# Side-chain swaps in a nanobody against EthD

The starting design was a 123-residue nanobody, modelled against a helical stretch and neighbouring strand of EthD, an ethyl tert-butyl ether degradation protein from Pseudomonadota.

Target sequence: MFIRCAFFQGNVKPGMEDAFNRYIRDNLVPLWTRFPGAQEVRVLRQVESDVADPHFGMVLSVRYPSREAIEIALASEVRMKSKEVSKDMIAMFDGTVFHTVFSADEYALPTD

Starting nanobody: QVQLVETGGGLVQAGGSLRLSCAASGSINRNIAMGWFRQAPGKEREFVATITYSGSLTYYADSVKGRFTISRDNGKNMVYLQMHSLKPEDTAIYYCAAIKLFPRDDPEQIIYWGQGTQVTVSS

Folding the sequences together gives this model.
């Protein structure tokens, strides 16, 4: 399986944390969860780290069954809408955004 | 750098068929998806169809499913839109699009557009 991440390296602008989180919840999550072929959407917030840098104000993680499914999702109407809507989120953020695609193996936990 | 030229538009009666062609030049690789969008008079540009680089998967807007087929020939750098059972509401300018999967260099520009080809469906 494959996981595409958007890494938001930096910080939410001072005083905008609540507005940033509400904007994501109300305007972007409804779009991200409708990406064609998406199997799981996670919005991650850094709580702590053992290094000062890099700091990630947010990581968006989306799981897909294949590389081709990511290609379809990124060429979809909902991706185009998401890019436009995300401008207001990015305006509340000081930093850079980059994307990485991981191949991932998933292992069941022991039940006994 | 991607350049796109659409051909095959025209006037057709309702129920008719047309085949649009898009000649792509420049750097087309597995990080560039191809698709078709359209814009009717007084409306926003809307998604029609997309195809993966390998051609293994396609995706269509609900309004065109079962009537339109997207295909590609990577040896010729061509993308096609075969349209059947055309309706007056399909009247629009049709744009070929090349879509960056990783717009790292310019996060504001994720799509290259052709100039468009007019499709007019008379009732």
């Amino acid at each position: 399986m494959f996981i595409r991440c958007a890494f938001f390296q930096g910080n939410v602008k001072p005083g905008m944390e609540d507005a940033f989180n509400r904007y994501i919840r109300d305007n972007l999550v409804p779009l991200w969860t409708r990406f064609p072929g998406a199997q799981e959407v996670r919005v991650l917030r850094q709580v702590e780290s053992d290094v000062a840098d890099p700091h990630f104000g947010m990581v968006l993680s989306v799981r897909y069954p294949s590389r081709e499914a990511i290609e379809i999702a990124l060429a979809s109407e909902v991706r185009m809408k998401s890019k436009e809507v995300s401008k207001d989120m990015i305006a509340m953020f000081d930093g850079t955004v980059f994307h990485t695609v991981f191949s991932a193996d998933e292992y069941a936990l022991p039940t006994d | 750098q991607v350049q796109l030229v659409e051909t095959g538009g025209g006037l057709v009666q309702a129920g008719g068929s047309l085949r649009l062609s898009c000649a792509a030049s420049g750097s087309i690789n597995r990080n560039i998806a191809m698709g078709w969008f359209r814009q009717a008079p007084g409306k926003e540009r809307e998604f029609v169809a997309t195809i993966t680089y390998s051609g293994s998967l396609t995706y269509y807007a609900d309004s065109v499913k079962g009537r339109f087929t997207i295909s590609r020939d990577n040896g010729k750098n061509m993308v096609y839109l075969q349209m059947h059972s055309l309706k007056p509401e399909d009247t629009a300018i049709y744009y070929c699009a090349a879509i960056k999967l990783f717009p790292r260099d310019d996060p504001e520009q994720i799509i290259y557009w052709g100039q468009g080809t007019q499709v007019t469906v008379s009732s």

With residues numbered sequentially along each chain, CDR2 lay over target Glu68, Glu71 and Ile72, while the framework's Phe37 and Phe47 met target Met80 and Glu77. CDR3 reached the target's hydrophobic Leu74 and Val101 and its basic Arg79 and Lys83.

All structures and outcomes here came from computation, with nothing measured at the bench. Each trial altered the working design, meaning the best one so far.

## Trial 1: T58L

Relative to the starting design, T58L in CDR2 made the predicted interaction weaker. Thr58 had only grazed target Ile72, and the leucine variant could not be placed reliably. So slight a contact did not explain the loss.

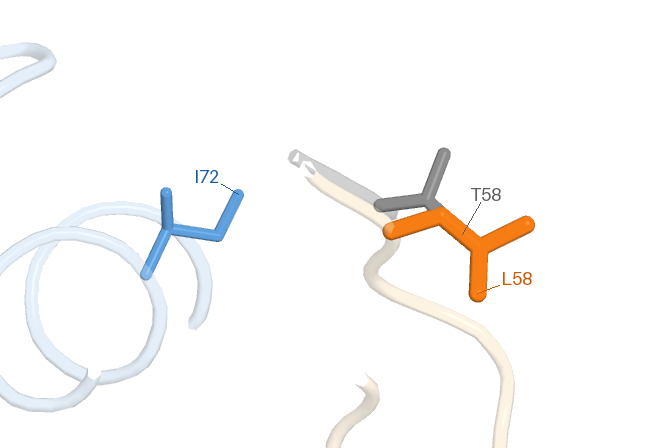
T58L beside target Ile72, with the old side chain gray, the new one orange and target residues blue. Dashes in these pictures mark polar contacts in a single prediction; the description keeps to bonds found in a majority of the models.

## Trial 2: A33T

Under A33T in CDR1, predicted affinity went down. Ala33 had just reached target Glu71 and Ala75, and the variant had no dependable pose. A branched side chain may have needed more room than was available.

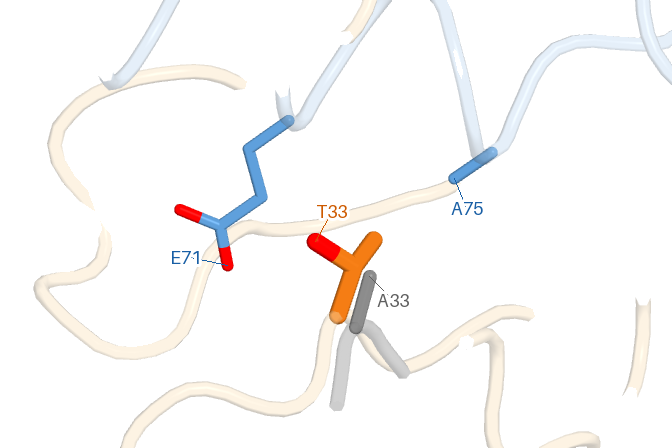
A33T laid onto the earlier pose, with target Glu71 and Ala75.

## Trial 3: T52W

The computed affinity of the T52W variant came out far behind the working design's. Thr52 in CDR2 had nestled against target Glu68, Glu71 and Ile72. No convincing complex emerged with tryptophan, whose rings probably crowded that helix.

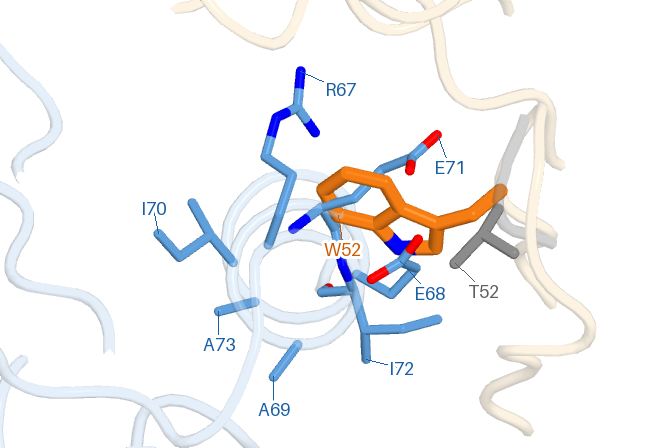
T52W laid onto the earlier pose, with target Arg67 through Ala73.

## Trial 4: L101H

L101H in CDR3 made the modelled interaction much weaker. Leu101 had rested on target Glu71 and Leu74, and the variant's placement was uncertain. Polar histidine was presumably a poor partner for the target's leucine.

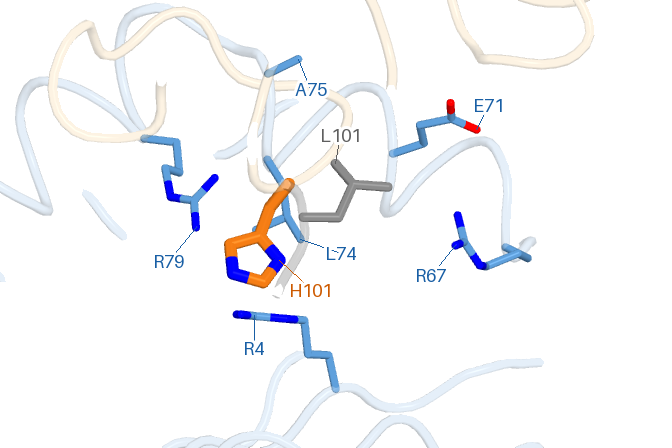
L101H on the earlier pose, among target residues including Glu71 and Leu74.

## Trial 5: P107E

With P107E in CDR3, expected affinity fell. Pro107 had shared a backbone hydrogen bond with target Lys83, whereas glutamate gave no trustworthy pose. Despite its favourable charge near lysine, it may have cost the loop proline's stiffness.

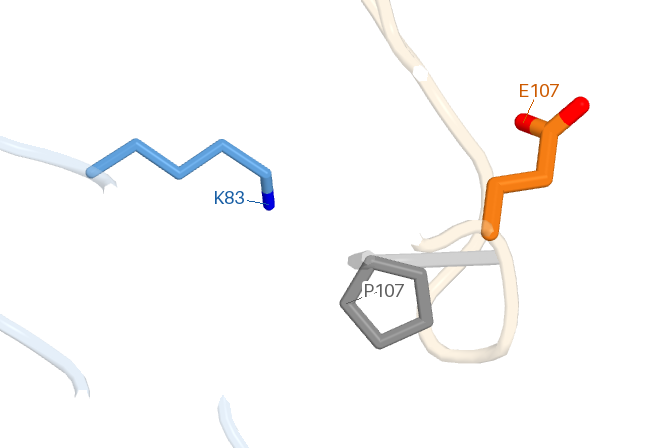
P107E beside target Lys83.

## Trial 6: T50E and F102Y

The variant with T50E and F102Y trailed far behind in predicted affinity. Thr50 in CDR2 had touched target Ala75, and Phe102 in CDR3 had lain on target His99 and Val101. No reliable pose remained. Both swaps added polarity at packed positions, so either could have been responsible.

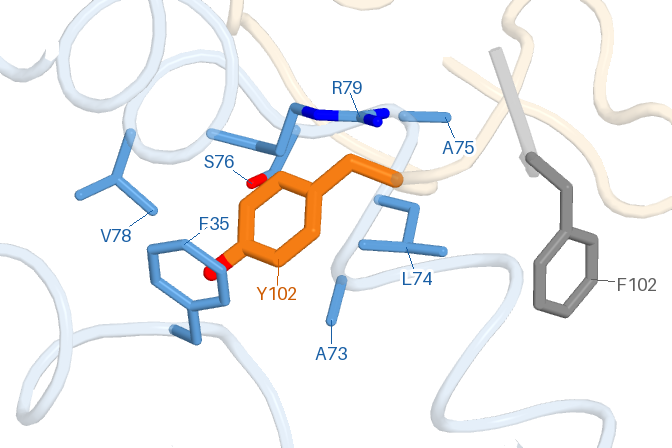
F102Y on the earlier pose, with target residues including Phe35, Leu74 and Ala75.

## Trial 7: P107E and I110V

Together, P107E and I110V weakened the computed interaction. In CDR3, Pro107 had bonded to target Lys83 and Ile110 had leaned on target Arg79 and Lys83; the new contacts were unclear. Since P107E had lost alone, the shorter valine could be said only to have failed to rescue it.

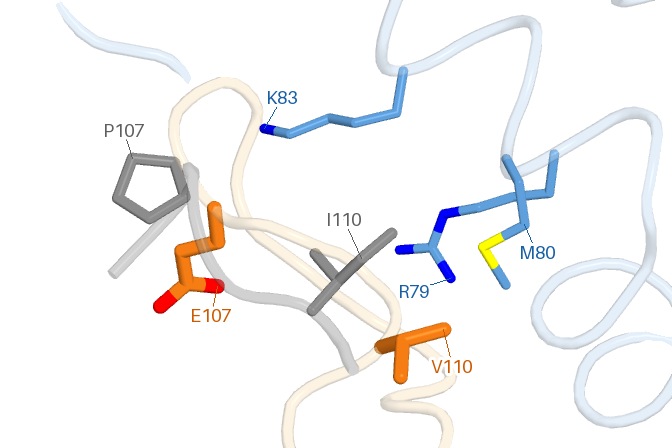
I110V and P107E on the earlier pose, with target Arg79, Met80 and Lys83.

## Trial 8: T52I and R104A

Under T52I and R104A, modelled affinity dropped, and no pose was secure. Arg104 in CDR3 had lacked a steady partner, while Thr52 had sat against the target helix. Crowding by isoleucine would fit the tryptophan result, though the pairing left that unproven.

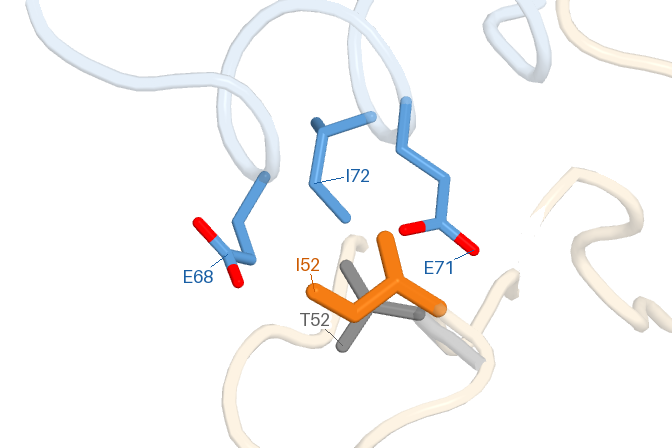
T52I on the earlier pose, with target Glu68, Glu71 and Ile72.

## Trial 9: T52S

The predicted affinity of the T52S variant came out ahead of the still unchanged working design. Where threonine had touched target Glu68, Glu71 and Ile72, serine kept only Glu68, and binder Pro107 lost its bond to target Lys83. Those losses did not explain the gain, but shedding a methyl group perhaps let CDR2 sit more comfortably. The swap was carried forward.

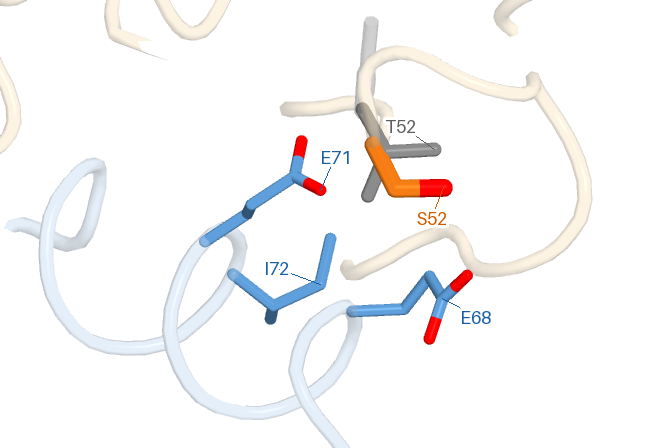
T52S with target Glu68, Glu71 and Ile72.

## Trial 10: S56K and I110E

S56K and I110E made the modelled interaction stronger, and both were kept. Lys56 in CDR2, like serine before it, merely brushed target Glu68. Glu110 replaced packing against target Lys83 with salt bridges to Arg79 and Lys83, a plausible source of the gain, though never tested alone.

Elsewhere, binder Asn31 gained a hydrogen bond to target Arg67, and binder Ala33 and Phe37 settled against target Glu71 and Met80. Binder Lys100 lost its backbone bond to target Arg79.

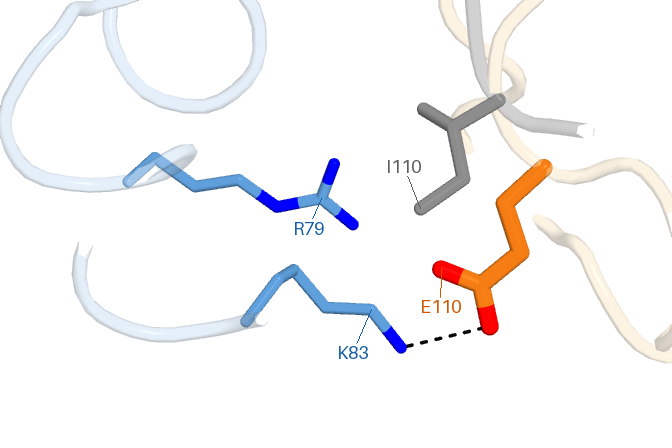
I110E with target Arg79 and Lys83.

## Trial 11: I99Y and E110R

Under I99Y and E110R, expected affinity went down sharply, leaving no credible pose. Ile99 in CDR3 had fitted against target Ala75 and Met80, where tyrosine may have been too large. Arginine, replacing the salt-bridging glutamate, may also have repelled target Arg79 and Lys83.

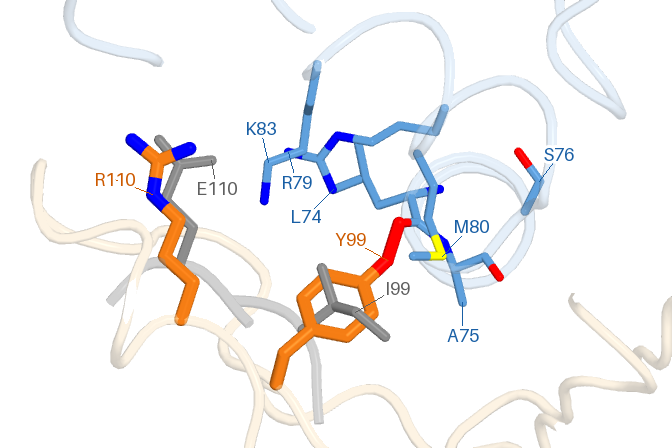
I99Y and E110R with target residues including Ala75, Arg79, Met80 and Lys83.

## Trial 12: K56R and F102Q

The K56R and F102Q variant came out far behind in computed affinity. Arg56 turned a glancing contact with target Glu68 into a salt bridge, but Gln102 only skimmed target His99 and Val101, where phenylalanine had packed. Binder Arg30 and Ala33 also lost their hold on target Arg67 and Glu71. Losing the aromatic ring probably outweighed the new charge pair.

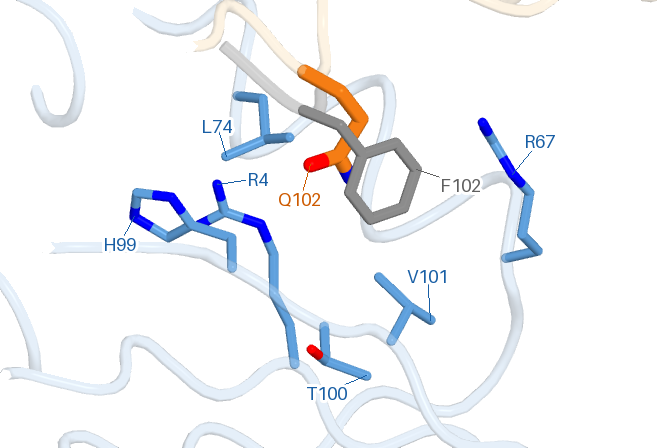
F102Q with target residues including Arg4, Leu74, His99 and Val101.

## Trial 13: Q109N and E110G

Relative to the working design, Q109N and E110G in CDR3 strengthened the predicted interaction. Gln109 had made no lasting contact, whereas Asn109 formed a backbone hydrogen bond with target Lys83. Gly110 gave up the salt bridges, yet binder Ile99 gained packing against target Leu74, and binder Ile111 against target Lys83. Glycine's flexibility may have let the loop settle closer, although the swaps were not separated. Both were carried forward.

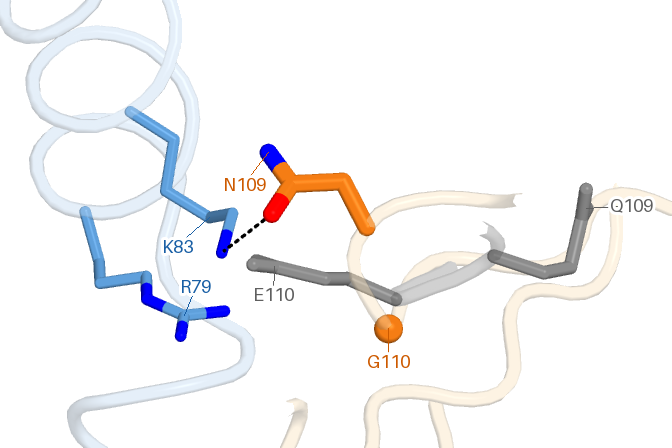
E110G and Q109N with target Arg79 and Lys83.

## Trial 14: T58Y and K100D

With T58Y and K100D, modelled affinity fell steeply. Binder position 58 still only grazed target Ile72, and position 100 in CDR3 had no steady partner before or after. Binder Tyr59 did slip off target Pro36, but the contacts hardly accounted for so large a loss.

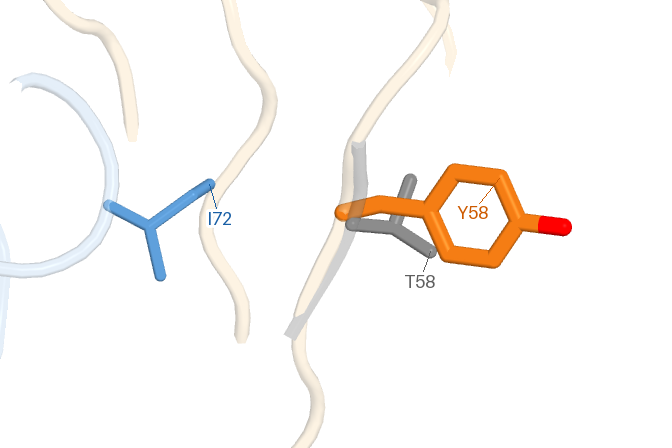
T58Y beside target Ile72.

## Trial 15: P103L

The expected affinity of the P103L variant lagged far behind. Pro103 in CDR3 had rested on target His99; leucine instead hovered near target Arg79 and Lys83. Binder Ala33 and Ile99 lost packing against target Glu71 and Leu74, and binder Phe47 lost a backbone bond to target Glu77. Such scattered losses suggested that proline had held the loop in shape.

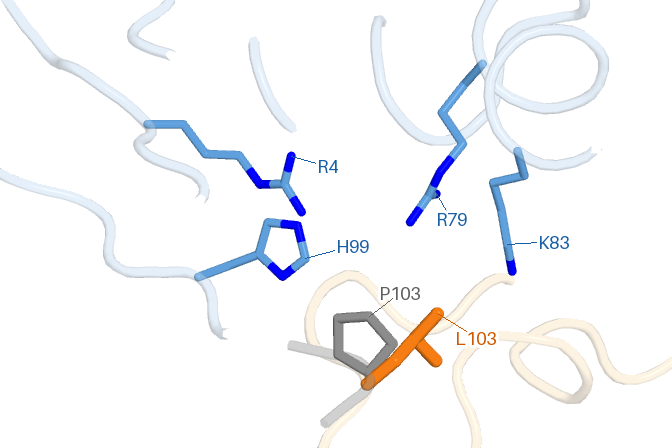
P103L with target Arg4, Arg79, Lys83 and His99.

## Trial 16: S52I and I99T

S52I and I99T made the computed interaction much weaker. Ile52 regained target Glu71 and Ile72, but binder Leu57 and Tyr59 came away from target Ile72 and Pro36, again suggesting crowding. Thr99 kept target Met80 but traded packing against Leu74 and Ala75 for a hydrogen bond to the Leu74 backbone. Either change could have hurt, despite new contacts from binder Phe37 and Lys100.

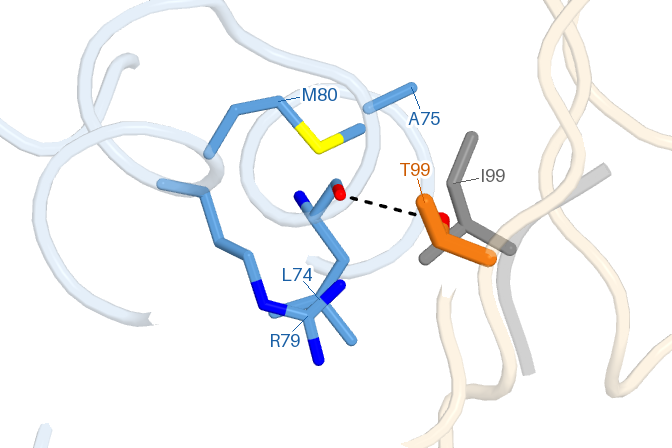
I99T with target Leu74, Ala75, Arg79 and Met80.

## Trial 17: R30H and L101W

Under R30H and L101W, predicted affinity went far down. His30 in CDR1 kept arginine's contacts with target Arg67 without the nearby like charge. Trp101 kept leucine's contacts and added target Arg67, Ile70 and Val101. These apparently favourable changes left the loss unexplained.

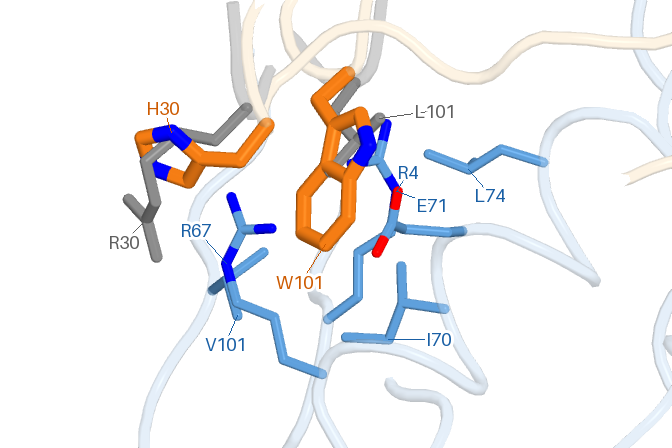
L101W and R30H with target residues including Arg67, Ile70, Leu74 and Val101.

## Trial 18: Y53T

The modelled affinity of the Y53T variant came out behind. Thr53 in CDR2 preserved tyrosine's backbone hydrogen bond with target Glu71 and added another bond to that residue. The contacts offered no reason for the decline, though the ring may have supported the loop.

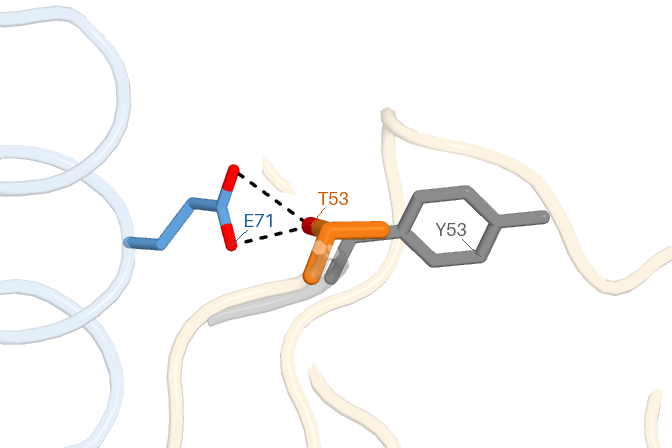
Y53T beside target Glu71.

## T52S, S56K, Q109N and I110G together

The best design was the one from trial 13. Its predicted binding was far better than the starting design's, with moderate confidence in the modelled interface.

Final nanobody: QVQLVETGGGLVQAGGSLRLSCAASGSINRNIAMGWFRQAPGKEREFVATISYSGKLTYYADSVKGRFTISRDNGKNMVYLQMHSLKPEDTAIYYCAAIKLFPRDDPENGIYWGQGTQVTVSS

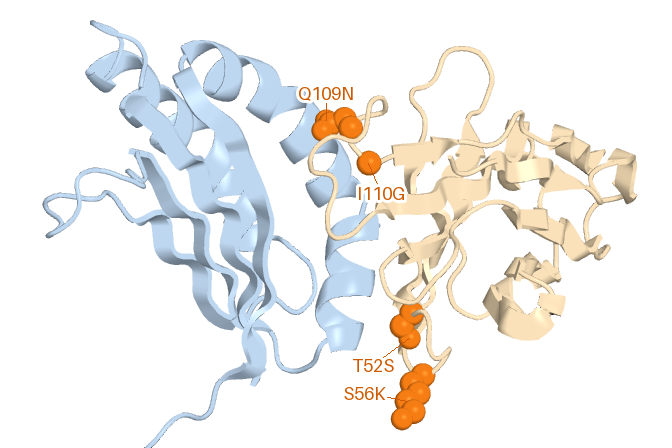
The whole final complex, with the target pale blue, the binder pale orange and side chains differing from the start as orange spheres.

## What EthD wanted from a binder

The predictions favoured a hydrophobic CDR3 face: Ile99 and Leu101 around target Leu74, Phe102 and Pro103 on the strand at target His99, and Ile111 joining framework Phe37 on target Met80. In CDR2 they favoured a small serine at 52, with Tyr53 retained and Leu57 and Tyr59 against target Ile72. Binder Arg30 and Asn31 held target Arg67, and framework Phe47 held target Glu77.

Near target Arg79 and Lys83, a design with Glu110 did well, but Asn109 with Gly110 did better, suggesting that loop fit could outweigh salt bridges.

The predictions disfavoured added bulk at binder positions 33, 52 and 58, histidine at 101, and the replacements tried for Pro103 and Pro107. Paired swaps also cautioned, less directly, against polar residues at 50, 99 and 102, aspartate at 100, tryptophan at 101 and arginine at 110. Extra contacts alone were a poor guide to predicted affinity for this target.